Side-chain variation in a minibinder against a bacterial ferredoxin

A tryptophan on a loop of the target, a bacterial ferredoxin, marks the site considered here. The site includes several other loops and a helical stretch bearing leucines, methionines and a lysine.

The target sequence is: MLYSIYFSPTGGTEKVTKLLSSAWEETKDLDISDLHFNYEDVNIKAEDMCIISVPSFGGRIPTVAVDRINKIKGNGAKAVAVVVYGNRDYDDTLLELKNVLEENGFVVGAMVAAIAEHSIARNLAAGRPDKSDEEELKKFSEEIKAKFENGEINTELMPKGNIPYKEWKGSALKPEANENCVECGLCAQKCPVGAIPMDNPKTVDKDVCMACMRCIKVCPTGARVLDETMKAGLVDKLTTMCTERKENELMI

The starting minibinder, of 63 residues, is: QRISYRDLSEEELEEAAYELLQDAFRFLSGSDDELTEEQFRSLRPKFSDETMKILDDWLNAQQ

Co-folded model of the target and the binder:
Amino acid sequence: MLYSIYFSPTGGTEKVTKLLSSAWEETKDLDISDLHFNYEDVNIKAEDMCIISVPSFGGRIPTVAVDRINKIKGNGAKAVAVVVYGNRDYDDTLLELKNVLEENGFVVGAMVAAIAEHSIARNLAAGRPDKSDEEELKKFSEEIKAKFENGEINTELMPKGNIPYKEWKGSALKPEANENCVECGLCAQKCPVGAIPMDNPKTVDKDVCMACMRCIKVCPTGARVLDETMKAGLVDKLTTMCTERKENELMI
Amino acid sequence: QRISYRDLSEEELEEAAYELLQDAFRFLSGSDDELTEEQFRSLRPKFSDETMKILDDWLNAQQ
Repeated sequence: MLYSIYFSPTGGTEKVTKLLSSAWEETKDLDISDLHFNYEDVNIKAEDMCIISVPSFGGRIPTVAVDRINKIKGNGAKAVAVVVYGNRDYDDTLLELKNVLEENGFVVGAMVAAIAEHSIARNLAAGRPDKSDEEELKKFSEEIKAKFENGEINTELMPKGNIPYKEWKGSALKPEANENCVECGLCAQKCPVGAIPMDNPKTVDKDVCMACMRCIKVCPTGARVLDETMKAGLVDKLTTMCTERKENELMI
Repeated sequence: QRISYRDLSEEELEEAAYELLQDAFRFLSGSDDELTEEQFRSLRPKFSDETMKILDDWLNAQQ
């Protein structure tokens, strides 16, 4: 059995995960961005294989994703650690993920860094994973499956990154509802951390919000927005720093 | 005790505005690159009332 475990607020990480699982016929999806996911039903065994995928936020795994991964025990299952990022860098994220998985009893035998469209600066890596990425990630899937089935597990591979990891400070870039909000509550229902109250979805608890952009993605009227002054100017700066197409990486 | 940008000196307000933008950029980019004075000056006059409310919320989250 292949378990596909992903924290994917805006869908890019999920898309990469589905492509990397394509070589397996039987898969089970564990969407840990779902606030209501039931960890008690997870029963991973040593003969199982796992793909665990996270986005890079500020060069780190989102704290809530780490907390949720810590509720899942690998029990010696072979695992692929996957970081998904928006074309600048993933910094310490893949190293952090490898360590978190090993601490929870996974045997990390492969690692992937993959590109997806940036969740805020949508011009960066626009449309990725594209057709070329899809073909490449499916080839990665076949290579990983073949090596894992043959018992070719290299746990000594080290991704880039530093210890101590980069400091995570949160964000002032938190979406709020504007006048176009029709109070449908979809953003509240889908929020990975429950920061938007269902009975007053125009509001947000800024102490709880992790700035993952899911509420922007799912809003049917486009009413969840970032401050335009901050977004436009800062995206312009970031765009000048990201001039080269980044490639997907397989470490196996 | 909640604070407001209206209670800051002019110098304190400009420093807080710079740090707000710098914090947001570090999150957006994952980069430790600093905003130059020219970049700050180009953005600071565009702060709306909504931007200033965000500054207030951010200042109070730092306490």

All structures and outcomes below are computed, and no affinity has been measured. In the starting model, the binder's first helix lays Phe25, Phe27 and Leu28 against the target, while the following loop and the other two helices extend the interface. Each variant is made from, and compared with, the best design so far, called the incumbent.

The first variant, Phe47Tyr, is expected to hurt greatly. Phe47, in the loop after the binder's second helix, rests against target Thr229, and with tyrosine the binder cannot be placed reliably. That modest contact does not explain why an added hydroxyl costs so much.

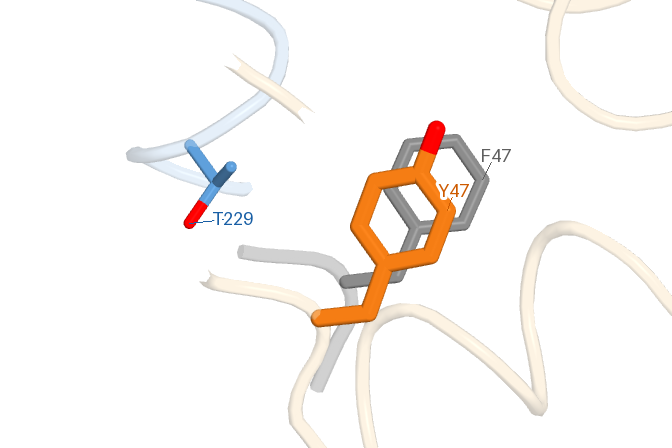
Phe47Tyr beside target Thr229, with the old side chain in gray, the new one in orange and the target in blue. The close-ups each come from a single predicted structure, whose polar contacts are dashed; some don't hold up in repeat predictions, and the text doesn't count them.

With Phe27Tyr, predicted affinity falls sharply. The phenylalanine, on the first helix, sits among target Phe57, Ile120, Trp168, Ser171 and Ala211. Tyrosine keeps the ring, but this variant yields no dependable model of the complex, so the cause remains unclear.

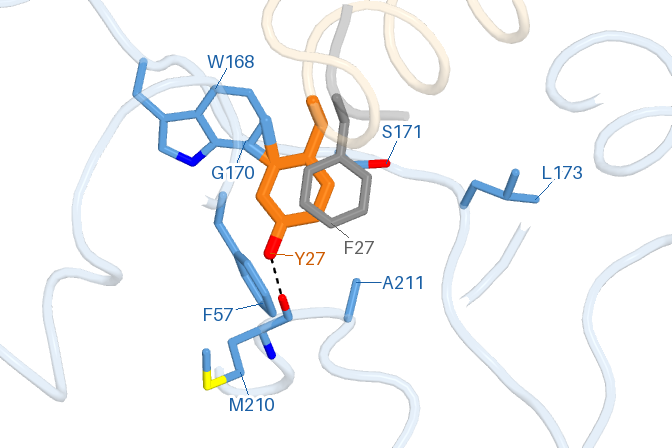
Phe27Tyr among target Phe57, Trp168, Ser171, Met210 and Ala211.

Gln39Glu raises predicted affinity by a wide margin. On the second helix, glutamine lies against target Lys237 and hydrogen-bonds to it. Glutamate keeps the packing and forms a salt bridge, so the gain probably comes from complementing the lysine's charge with little change of shape. This variant becomes the incumbent.

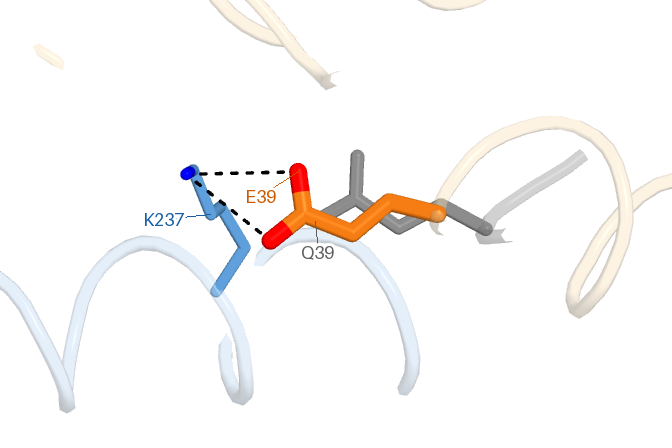
Gln39Glu next to target Lys237.

Phe27Asn brings a large fall in predicted affinity. Asparagine still meets target Trp168 and Ser171 and hydrogen-bonds to the Gly170 backbone, but it gives up Phe57, Ala211 and a backbone bond to Gly58. Binder Ala24 also leaves target Leu173. A small amide seems a poor replacement for a broad nonpolar ring.

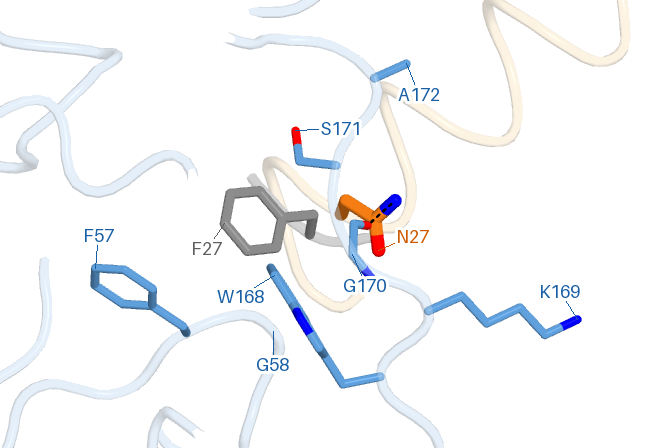
Phe27Asn with target Phe57, Gly58, Trp168, Gly170 and Ser171.

Leu28Ser is expected to hurt severely. The leucine, on the first helix, nestles against target Ile120, Leu234, Val235 and Leu238, while its backbone bonds to His118. With serine, no trustworthy arrangement emerges, plausibly because a short polar group cannot cover this hydrophobic patch.

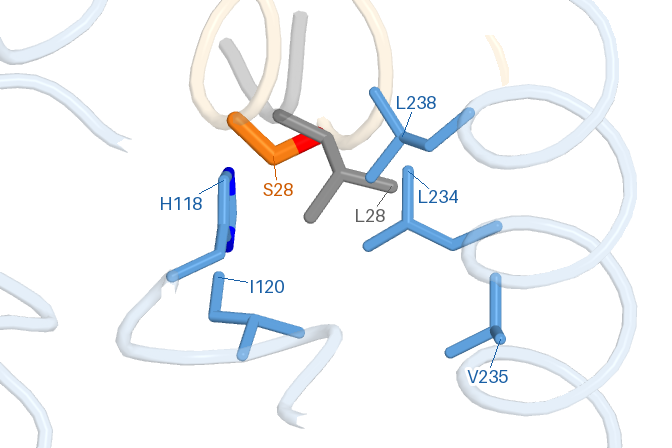
Leu28Ser facing target His118, Ile120, Leu234, Val235 and Leu238.

For Ser31Arg, predicted affinity drops steeply. Ser31, in the loop after the first helix, has no persistent target contact in the incumbent, and the arginine variant cannot be positioned with confidence. Its bulk and positive charge may be unwelcome near target Arg88 and Lys166.

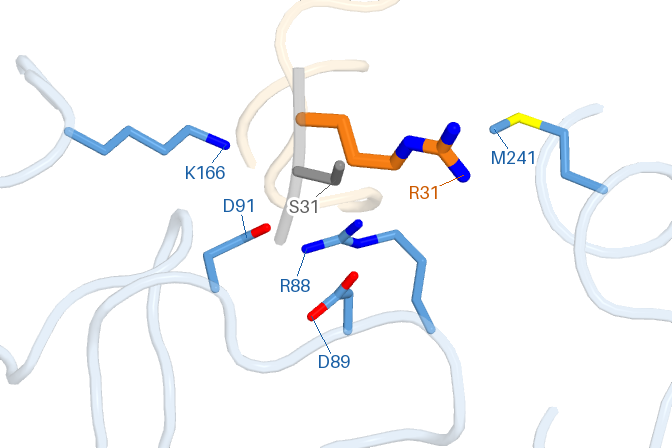
Ser31Arg near target Arg88, Asp89, Asp91 and Lys166.

Phe27Leu lowers predicted affinity greatly. Leucine touches target Ile120, Trp168 and Ser171 but misses Phe57 and Ala211, and the bond to Gly58 disappears. Binder Leu28 also trades target Val235 and Leu238 for Leu173. Hydrophobicity alone appears insufficient at position 27, where a ring's reach and flatness may matter.

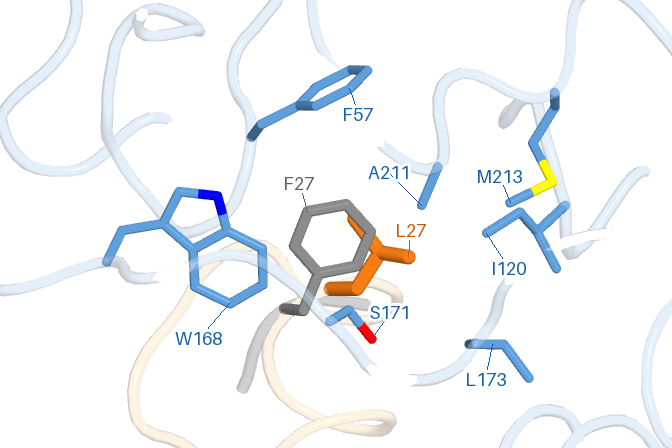
Phe27Leu amid target Phe57, Ile120, Trp168, Ser171 and Ala211.

Glu50Asn leaves predicted affinity about the same. The glutamate, on the third helix, only grazes target Asp227, whereas asparagine hydrogen-bonds to it, as does the backbone of binder Thr51. Such bonds may do little more than replace bonds to water. The mutation is not carried forward.

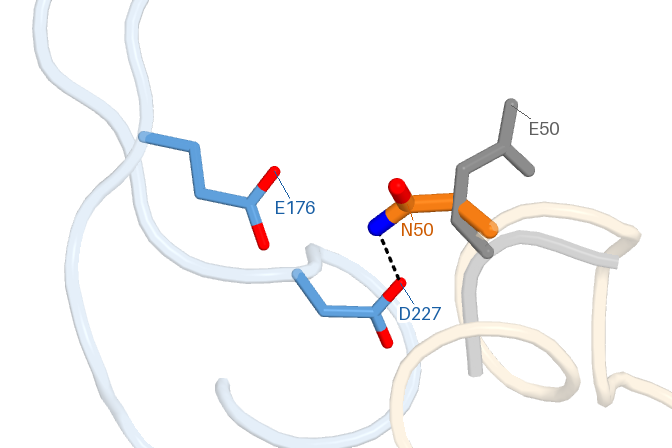
Glu50Asn alongside target Glu176 and Asp227.

Leu28Val is expected to hurt. Valine preserves the backbone bond to target His118 and the contact with Ile120, but no longer reaches Leu234, Val235 or Leu238. Being a carbon shorter, it probably cannot span the patch.

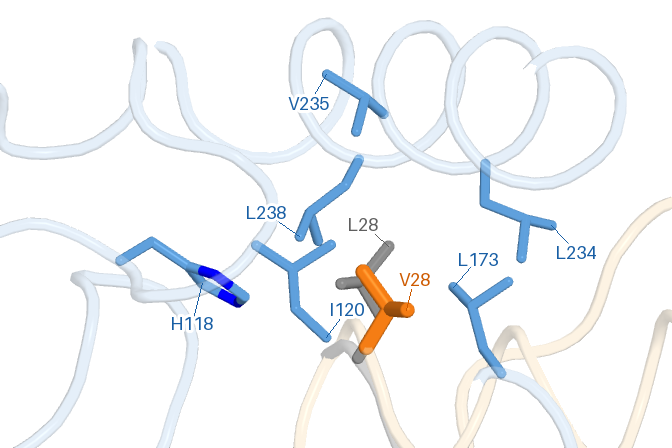
Leu28Val with target His118, Ile120, Leu234, Val235 and Leu238.

With Asp33Glu, predicted affinity rises. The aspartate, in the loop after the first helix, touches target Met241. Glutamate keeps that contact and adds packing and a salt bridge with Lys237, presumably because the extra methylene brings its charge within range. The backbone of binder Leu28 also gains a bond to target Asn87. The new incumbent carries Glu33 and Glu39.

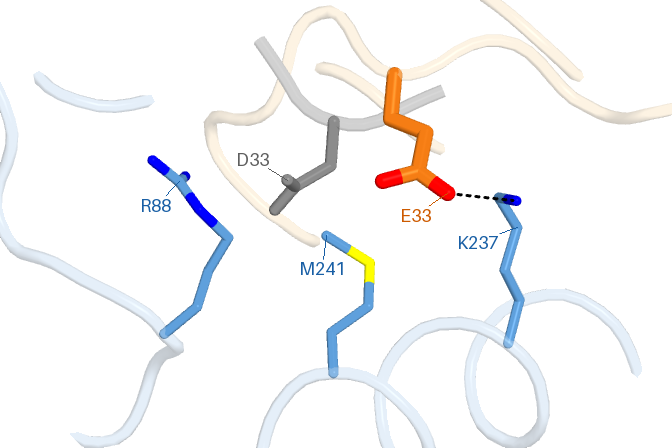
Asp33Glu beside target Arg88, Lys237 and Met241.

Phe27Tyr + Leu28Ile + Leu43Ile is expected to help, and becomes the incumbent. Tyr27 retains the ring's contacts, adds target Ile120, and hydrogen-bonds to the backbones of Gly58, Met210 and Ala211. Ile28 holds target Ile120, Leu234 and Leu238 but loses Val235. On the second helix, Ile43 meets target Thr229 as well as Gly233. This comparison cannot assign credit, and the earlier cost of tyrosine alone suggests that its effect depends on the surrounding sequence.

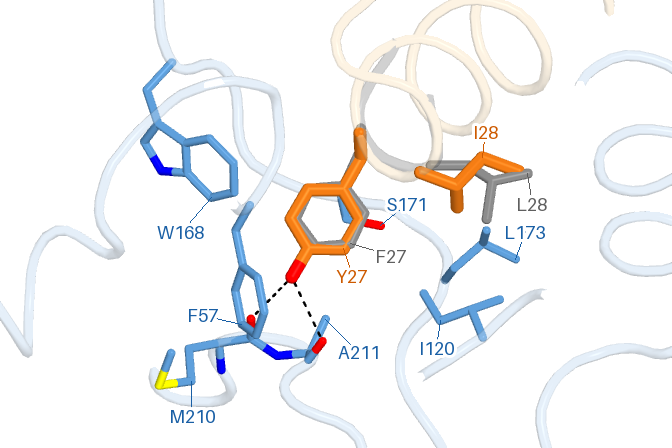
Phe27Tyr + Leu28Ile with target Phe57, Ile120, Trp168, Met210 and Ala211.

Predicted affinity falls with Gly30Asn + Phe47Asn + Ser48Asn, all in binder loops. Asn30 adds hydrogen bonds to target Ser56 and the backbones of Gly58, Gly59 and Asp89, while positions 47 and 48 lose faint contacts with target Thr229 and Asp227. Binder Leu20, Tyr27 and Leu35 part from target Met230, Ile120 and Leu234, respectively. Lost nonpolar packing may outweigh the new bonds, though no single mutation can be blamed.

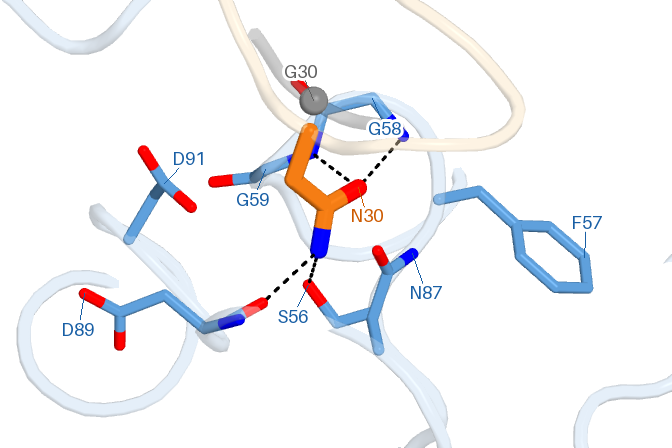
Gly30Asn among target Ser56, Gly58, Gly59 and Asp89.

The reversion Tyr27Phe makes little difference to predicted affinity, and the incumbent keeps tyrosine. Phenylalanine loses the hydrogen bonds to target Met210 and Ala211 but retains the packing and adds Gly170. The hydroxyl thus appears dispensable, which points to Ile28, Ile43 or both as the source of the earlier gain.

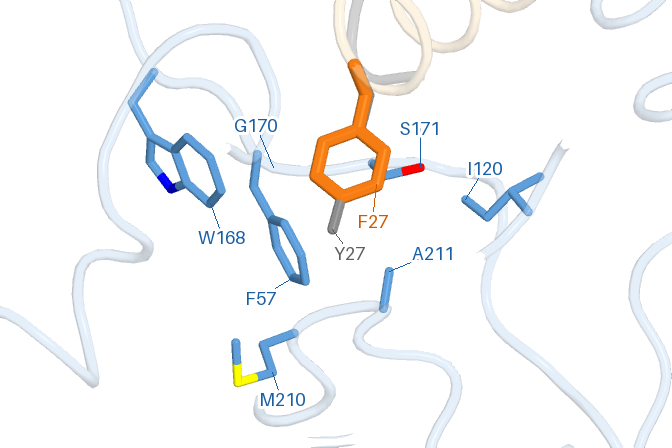
Tyr27Phe amid target Phe57, Trp168, Gly170, Met210 and Ala211.

Ile28Val + Ile43Thr + Glu50Leu is expected to hurt badly. In the incumbent, Ile28 covers the hydrophobic patch, Ile43 meets target Thr229 and Gly233, and Glu50 brushes target Asp227. The variant has no reliable bound arrangement. Shortening residue 28 probably contributes, as before, but the mutations' effects cannot be separated.

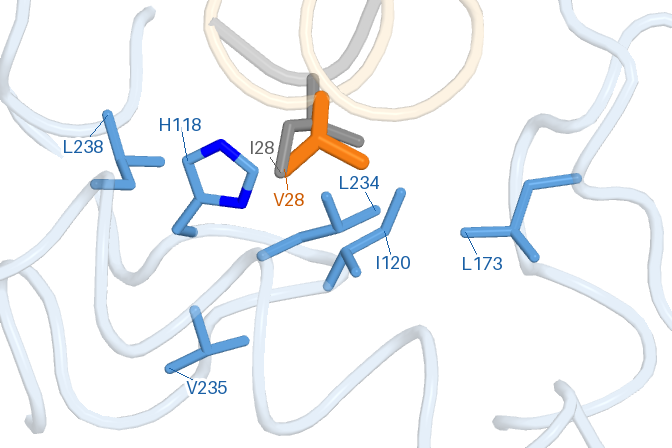
Ile28Val facing target His118, Ile120, Leu234, Val235 and Leu238.

Tyr27Arg + Glu39Val + Ile43Thr sends predicted affinity far down and leaves the binder's placement uncertain. Together the mutations remove the ring beside target Trp168, a carboxylate paired with Lys237, and nonpolar bulk against Thr229 and Gly233. Any of these losses could contribute.

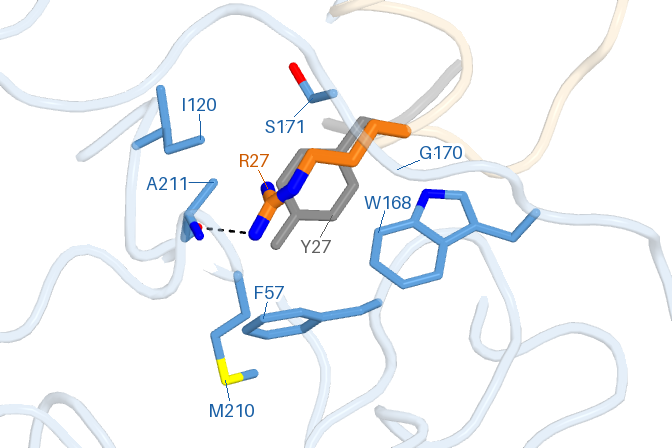
Tyr27Arg with target Phe57, Ile120, Trp168, Ser171 and Ala211.

The best design overall is Phe27Tyr + Leu28Ile + Asp33Glu + Gln39Glu + Leu43Ile, with a confidently modelled interface and a predicted affinity far above that of the start.

Its sequence is: QRISYRDLSEEELEEAAYELLQDAFRYISGSDEELTEEEFRSIRPKFSDETMKILDDWLNAQQ

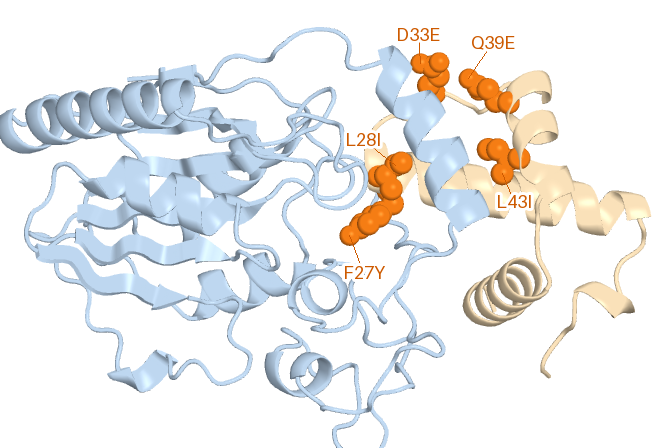
The final complex, with the target in pale blue, the binder in pale orange and the side chains that differ from the start as orange spheres.

Against this target, the predictions favor an interface carried by the binder's first helix. Position 27 calls for an aromatic ring against target Phe57, Trp168 and Ala211, with phenylalanine serving as well as tyrosine in the final background and much better in the starting one. Position 28 suits leucine or isoleucine, large enough to reach from target Ile120 to Leu234 and Leu238. Glutamates at binder positions 33 and 39 are favored as partners for target Lys237, and isoleucine fits position 43, although its separate effect is unknown.

The predictions disfavor asparagine or leucine at binder position 27, shorter side chains at 28, arginine at 31 and tyrosine at 47. They also give little reason to add hydrogen bonds for their own sake, particularly where nonpolar packing is lost in exchange.